Interviewer: What surface of the target does this nanobody cover?

Designer: A mostly helical face of a STAS/SEC14 domain-containing protein from Rhodospirillales, with hydrophobic side chains bordered by charged ones. All structures and binding outcomes here are computed, and none has been measured.

Interviewer: Numbering runs sequentially along each chain. The target is: MGISWKIHKAENLVSFSVFGQSSLLETVDALRDLATAPDFRSGMRRLYVCDDDLTAAPGLDSTQGAFVDVLGFQIAKMFDHPATAALVYRRDNTVAADRFANTARVCDEIYARDGKGPMDRKVFEDIEDAVAWLNLPPGFRPL

The starting binder is: DVQLVESGGGLVQPGGSLRLSCAASESISSWDFVAWYRQGPGEQRELVAVIRGDSTKKYADSVKGRFTISRDNAKNMVYLLMSNLRPEDTAVYYCNRDILAPWGQGTQVTVSS

In silico complex, binder last:
């Protein structure tokens, strides 16, 4: 399985570890489990950490098209606006870069139809920079 | 909270056509998104087609050019028109707008000579 999550209730944060190949339905199952977790709150901020080379699952392009439509819609429905997300991946990870950018664009389109601004998001290569941006203490262990 | 009921499946020969229907229990005019999925024998469920609130349509590569998704807001219906059917299209087909909600019963499509 190429995705897992951890709730940090005190920090109002959900962290995601994203690695290897993950299908749309694996991602959906992880989001379903998260949405039913006792400590989950729709107002939580998000931190995504791509731990290794993230690769596309066979049979459906995970960087554009229908995949990102489904994922973006579900994210926009599941989390409050304004939304905050920190994304950690290596600069040369084009799968991560494209998937997250296009998923965020779908979220922004949905928000705009409701008269709302884009999600508050930032990309980092170093997890400690993301931790600092989220106003978390140095050495915070999100995963 | 919203029920989606799939219908229109059946047995069809290769090269044939079917239209699947997805009946909603509420008005769909404000919906941003509805999708069709399928699950073949021994396979994982896969995304087939999406229709957005602005009527933008997107498809999995395996069905592009053969399948058409559409919606009729007046009837609260979403459709999947399947043409030039192949044996690998054999599956139970599901419609869903909220993947966190329970799946419906689906409708069986069998493509066989």
């Amino acid at each position: 399985m190429g995705i897992s999550w951890k709730i940090h209730k005190a920090e109002n944060l959900v962290s995601f570890s994203v690695f290897g190949q993950s299908s749309l339905l694996e991602t959906v199952d992880a989001l379903r489990d998260l949405a039913t977790a006792p400590d989950f709150r729709s107002g939580m901020r998000r931190l995504y950490v791509c731990d290794d080379d993230l690769t596309a699952a066979p049979g459906l392009d995970s960087t554009q098209g229908a995949f990102v439509d489904v994922l973006g819609f579900q994210i926009a429905k599941m989390f409050d606006h304004p939304a905050t997300a920190a994304l950690v991946y290596r600069r040369d990870n084009t799968v991560a870069a494209d998937r997250f950018a296009n998923t965020a664009r779908v979220c922004d389109e949905i928000y705009a139809r409701d008269g709302k601004g884009p999600m508050d998001r930032k990309v980092f290569e170093d997890i400690e920079d993301a931790v600092a941006w989220l106003n978390l203490p140095p050495g915070f262990r999100p995963l | 909270d919203v029920q989606l009921v799939e219908s229109g499946g059946g047995l069809v020969q290769p090269g044939g056509s079917l239209r699947l229907s997805c009946a909603a229990s509420e008005s769909i005019s404000s919906w941003d998104f509805v999708a069709w999925y399928r699950q073949g024998p021994g396979e994982q469920r896969e995304l087939v087609a999406v229709i957005r609130g602005d009527s933008t349509k997107k498809y999995a590569d395996s069905v592009k050019g053969r399948f058409t998704i559409s919606r009729d807001n007046a009837k609260n219906m979403v459709y999947l028109l399947m043409s030039n059917l192949r044996p690998e299209d054999t599956a139970v087909y599901y419609c869903n707008r909220d993947i966190l909600a329970p799946w419906g019963q689906g409708t069986q499509v069998t493509v066989s000579s």

Are Asp54 to Leu and Leu100 to Val, together, favourable for binding?

Designer: Unfavourable, by prediction. In CDR2, Asp54 only grazes the target's Arg113, while CDR3's Leu100 packs against its Leu31 and Arg32. The variant has no reliable pose. Valine may be too short, but neither swap is isolated.

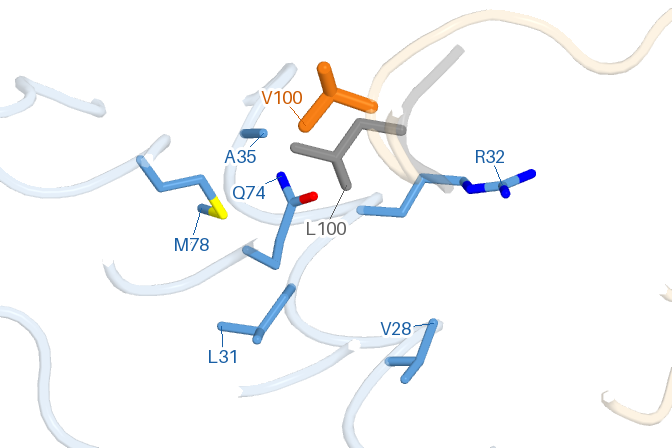
Leu100 to Val near target Leu31 and Arg32, with the old side chain gray, the new one orange and target residues blue. Throughout, dashed lines are the polar contacts of just the one model drawn; the text follows the consensus of the predictions, so the two can differ.

Interviewer: What would you expect from Ala101 to Ser?

Designer: Expect roughly unchanged binding. This CDR3 position loses its backbone hydrogen bond to target Arg32, and the binder's Leu100 trades target Leu31 for Ala35. That bond seems dispensable. The starting design remains the incumbent, the best so far.

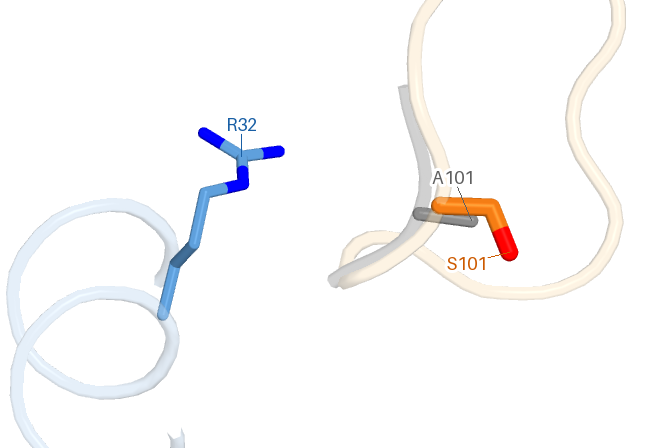
Ala101 to Ser near target Arg32.

Interviewer: Is the Ile99 to Trp variant a poorer binder than the incumbent?

Designer: Yes, it is predicted to be poorer. Ile99, in CDR3, nestles against target Val28, Val70 and Gln74. Tryptophan gives no dependable pose, perhaps because its rings are too bulky there.

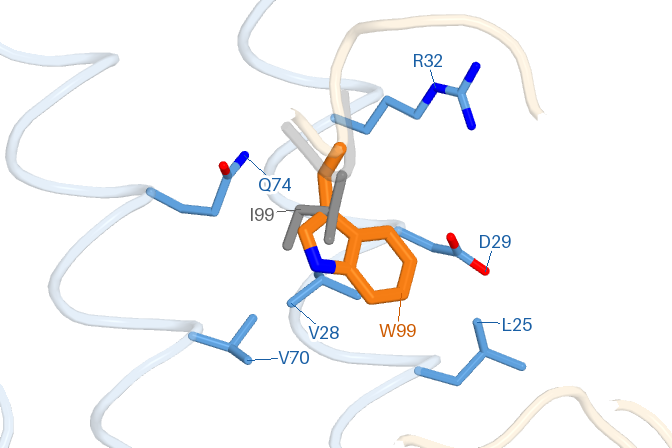
Ile99 to Trp near target Val28, Val70 and Gln74.

Interviewer: What is your verdict on Ile99 to Tyr with Leu100 to Ala?

Designer: Unfavourable; modelled binding goes down, and the pose is uncertain. Another ring enters the site by target Val28, while alanine removes most of the side chain lying against target Leu31. Either could be responsible.

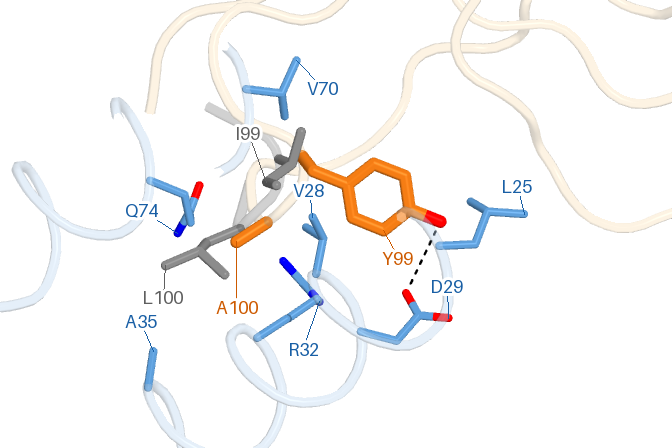
Ile99 to Tyr and Leu100 to Ala near target Val28, Arg32 and Val70.

Interviewer: Does Asp98 to Leu compromise recognition?

Designer: Yes, severely, in the prediction. CDR3's Asp98 rests against target Lys77, and leucine leaves no convincing pose. An acid plausibly suits that positive neighbour, or helps shape the loop.

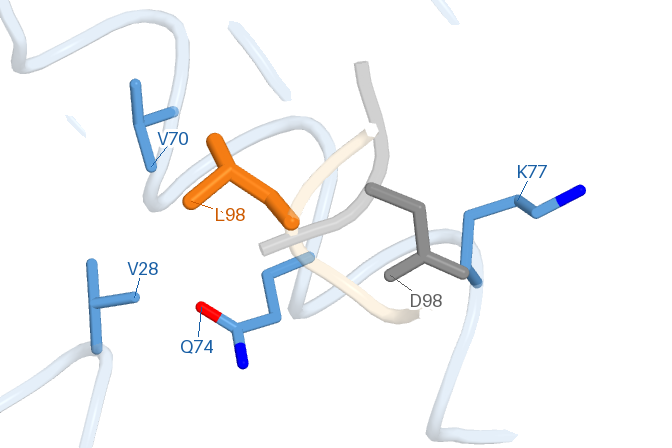
Asp98 to Leu near target Gln74 and Lys77.

Interviewer: Frankly, is Leu100 to Asp with Ala101 to Gly bad news?

Designer: Yes, predicted binding suffers badly. Both original residues hydrogen-bond to target Arg32 through the backbone, and the variant finds no settled pose. A charge may sit poorly against target Leu31, and glycine may loosen the loop.

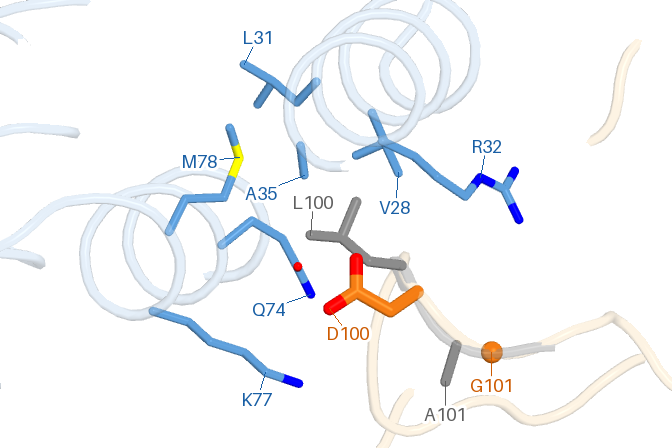
Leu100 to Asp and Ala101 to Gly near target Leu31 and Arg32.

Interviewer: Is Arg52 to Val with Ile99 to Leu favourable or unfavourable?

Designer: Favourable in the model, so this becomes the incumbent. CDR2's Arg52 gives up salt bridges to target Asp69 and Glu109; in a shifted pose, valine packs on target Val106 and Ile110. Leu99 keeps isoleucine's packing, adds target Phe67 and Leu71, and moves its backbone hydrogen bond from Arg32 to Gln74. Hydrophobic fit may outweigh the lost bridges, though the credit can't be divided.

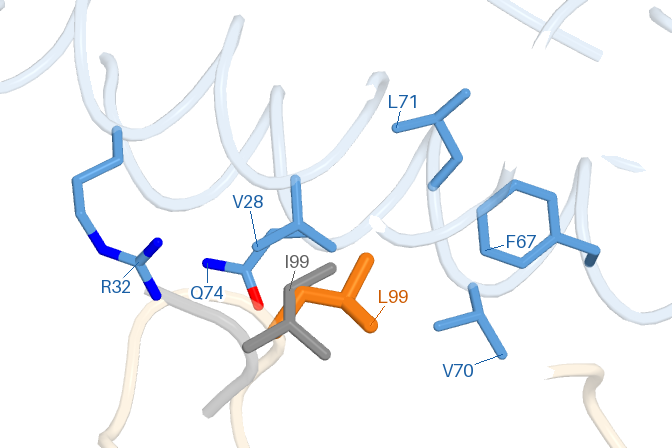
Ile99 to Leu near target Val28, Phe67, Val70 and Leu71.

Interviewer: What would you expect from Ser29 to Phe?

Designer: Expect stronger binding, probably, and the swap is kept. Ser29, in CDR1, has no lasting contact. Phenylalanine packs on target Arg113 and hydrogen-bonds to it through the backbone, while the binder's Asp32 gains a salt bridge to target Lys77. Aromatic rings often sit well against arginine, which may explain the gain.

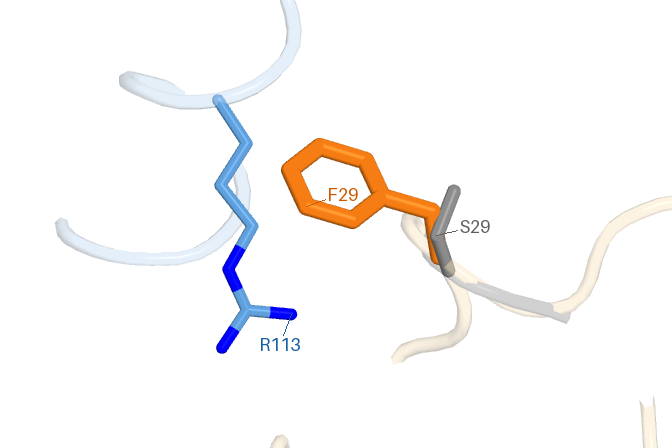
Ser29 to Phe near target Arg113, with the old binder laid onto the new pose.

Interviewer: Does Phe33 to Tyr with Tyr59 to Gln make a poorer binder?

Designer: No, a better one by prediction, and both swaps carry forward. In CDR1, Tyr33 keeps the packing on target Val70 and Phe73, adds Lys77 and hydrogen-bonds to Gln74. CDR2's position 59 only skims the target's loop around Ser62, before and after. The new hydroxyl is the likelier contributor, but it isn't tested alone.

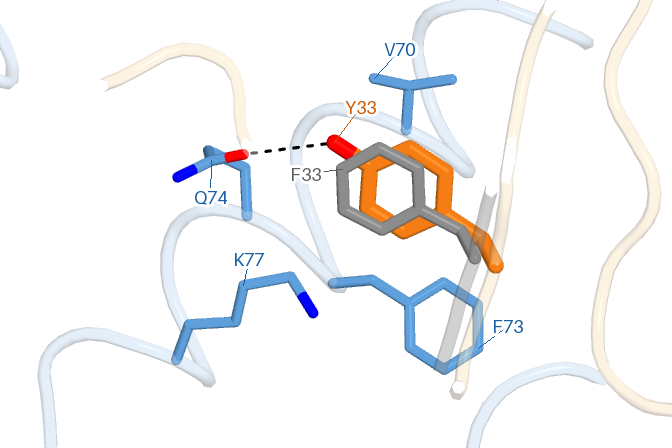
Phe33 to Tyr near target Val70, Phe73, Gln74 and Lys77.

Interviewer: Your verdict on Tyr33 to Val with Asp54 to Glu?

Designer: Unfavourable; computed binding drops sharply. Valine still touches target Val70 and Phe73 but misses Gln74 and Lys77. The incumbent's Asp54 forms a salt bridge with target Arg113, which glutamate loses despite its matching charge. The binder's Phe29 and Ser30 also let go of the target. Side-chain length may matter at either swapped position.

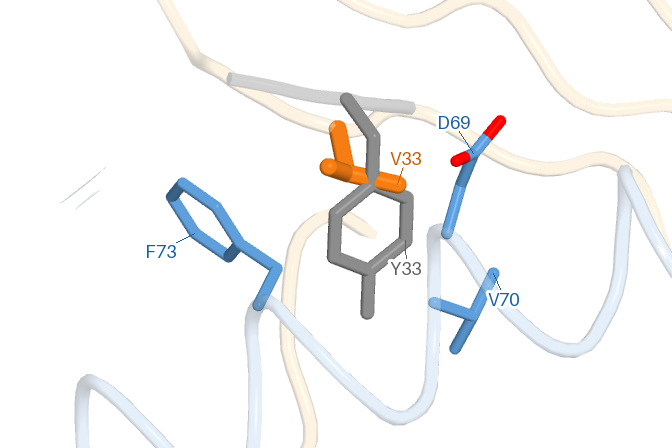
Tyr33 to Val near target Val70 and Phe73, with the old binder laid onto the new pose.

Interviewer: Does Asp32 to Pro with Gln59 to Phe compromise recognition?

Designer: No, predicted recognition is about the same, so the incumbent stays. In CDR1, proline keeps aspartate's packing on target Phe73 and Ile110 but loses the salt bridge to Lys77. Phe59 gains a backbone hydrogen bond to target Ser62. The changes may be minor, or may cancel.

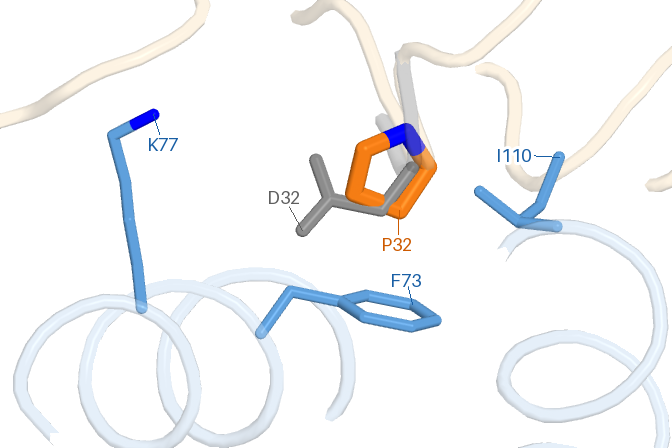
Asp32 to Pro near target Phe73, Lys77 and Ile110.

Interviewer: Honestly, is Gly53 to Leu with Gln59 to Phe bad news?

Designer: Yes, modelled binding suffers greatly. CDR2's position 53 goes from brushing target Val106 and Ile110 to brushing Arg113, and Phe59 makes little contact. The binder's Phe29 and Ser30 lose hold of target Arg113 and Asp114. Since the previous variant tolerates Phe59, I suspect leucine crowds the loop or distorts a turn needing glycine.

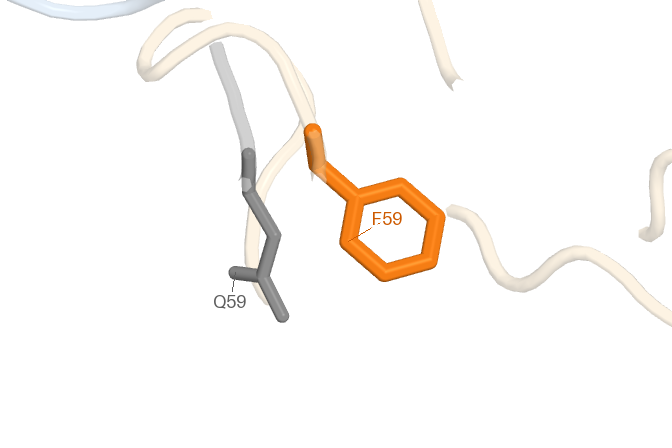
Gln59 to Phe, with no target residue close enough to be drawn.

Interviewer: Is Asp32 to Pro alone favourable or unfavourable?

Designer: Neither; the prediction looks neutral, and it isn't adopted. Again the packing on target Phe73 and Ile110 survives while the Lys77 salt bridge goes. That bridge appears expendable, and Phe59 seems to have added little to the earlier pairing.

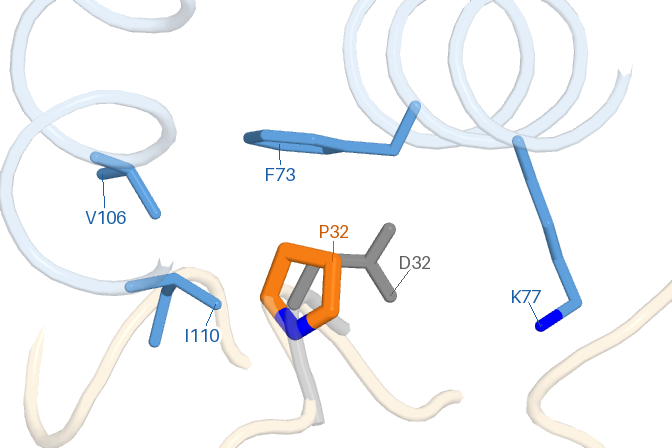
Asp32 to Pro near target Phe73, Lys77, Val106 and Ile110.

Interviewer: What would you expect from Asp32 to Gly with Leu100 to Asn?

Designer: Expect much weaker binding, with no trustworthy pose. Glycine removes the side chain against target Phe73 and Ile110, and asparagine puts a polar group by target Leu31. Given proline's result, lost packing or added flexibility is a likelier cause than lost charge.

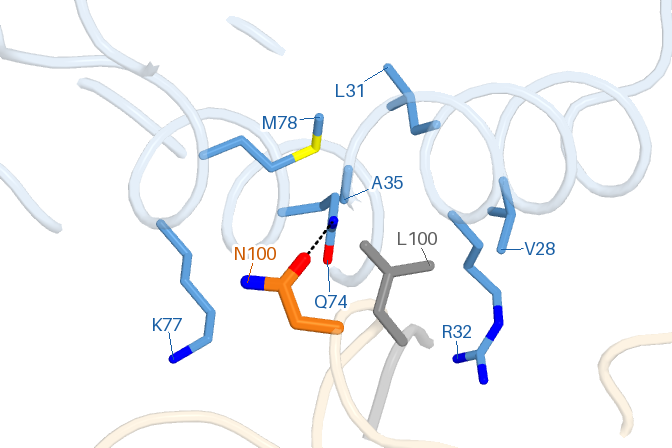
Leu100 to Asn near target Leu31 and Arg32.

Interviewer: Is Tyr33 to Gly with Leu99 to Asn a poorer binder?

Designer: Yes, far poorer by prediction, and no pose is credible. Glycine deletes the ring covering target Val70 and Phe73. Asparagine is polar where leucine meets target Leu24, Val28 and Val70. Both plausibly weaken the hydrophobic centre.

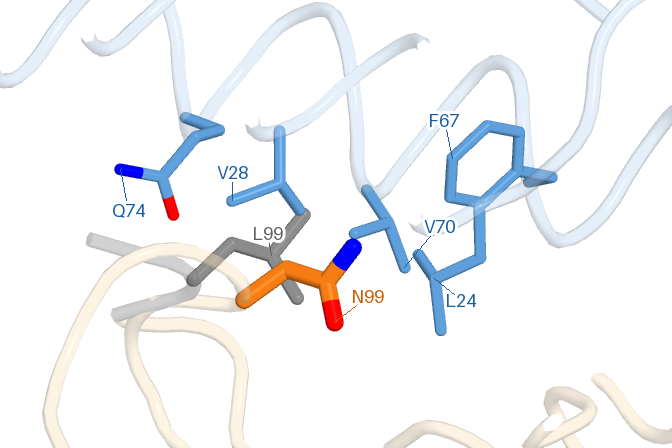
Leu99 to Asn near target Leu24, Val28 and Val70, with the variant laid onto the earlier design's pose.

Interviewer: And your verdict on Asp98 to Thr with Leu99 to Ala?

Designer: Unfavourable; predicted binding falls steeply, without a well-defined pose. The incumbent's Asp98 hydrogen-bonds to target Gln74, and threonine may not reproduce that. Alanine probably underfills leucine's site. Their effects can't be separated.

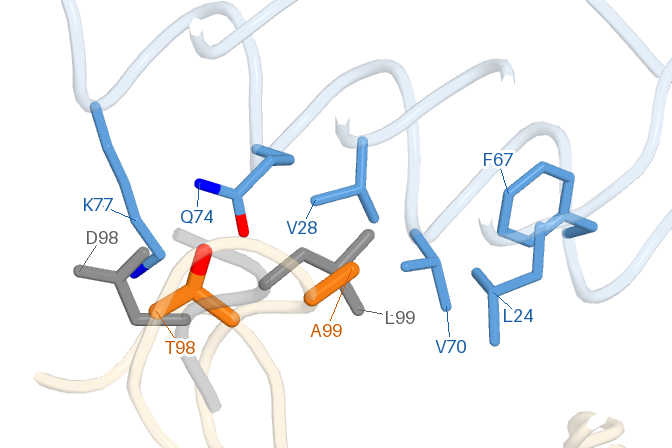
Asp98 to Thr and Leu99 to Ala near target Val28, Val70, Gln74 and Lys77.

Interviewer: Which design comes out best overall?

Designer: The one carrying Ser29 to Phe, Phe33 to Tyr, Arg52 to Val, Tyr59 to Gln and Ile99 to Leu. It is predicted to bind far better than the start, with a confidently modelled interface.

Its sequence is: DVQLVESGGGLVQPGGSLRLSCAASESIFSWDYVAWYRQGPGEQRELVAVIVGDSTKKQADSVKGRFTISRDNAKNMVYLLMSNLRPEDTAVYYCNRDLLAPWGQGTQVTVSS

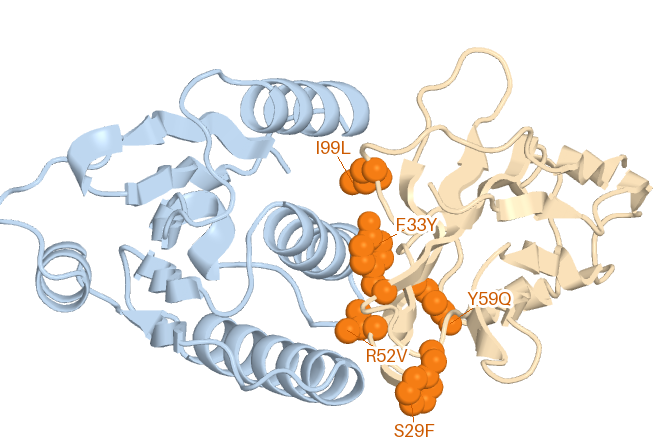
The final complex, with the target pale blue, the binder pale orange and side chains that differ from the start as orange spheres.

Interviewer: So what does this target want from a binder?

Designer: The predictions favour hydrophobic packing edged with hydrogen bonds. That means a medium aliphatic side chain at binder position 99, against target Leu24, Val28 and Val70, and leucine at 100, against target Leu31. They favour binder Tyr33 over target Val70 and Phe73, with it and Asp98 hydrogen-bonding to target Gln74. Binder Phe29 and Asp54 suit target Arg113, and a small hydrophobic residue at 52 suits target Val106. Binder position 32 accepts aspartate or proline, while 59 and 101 show some tolerance.

They argue against rings, polar groups or very small residues at 99, shrinking 33 or 100, replacing Asp98, and adding bulk at 53. Most of those warnings come from paired swaps, so they are less certain than the ones against Trp99 and Leu98.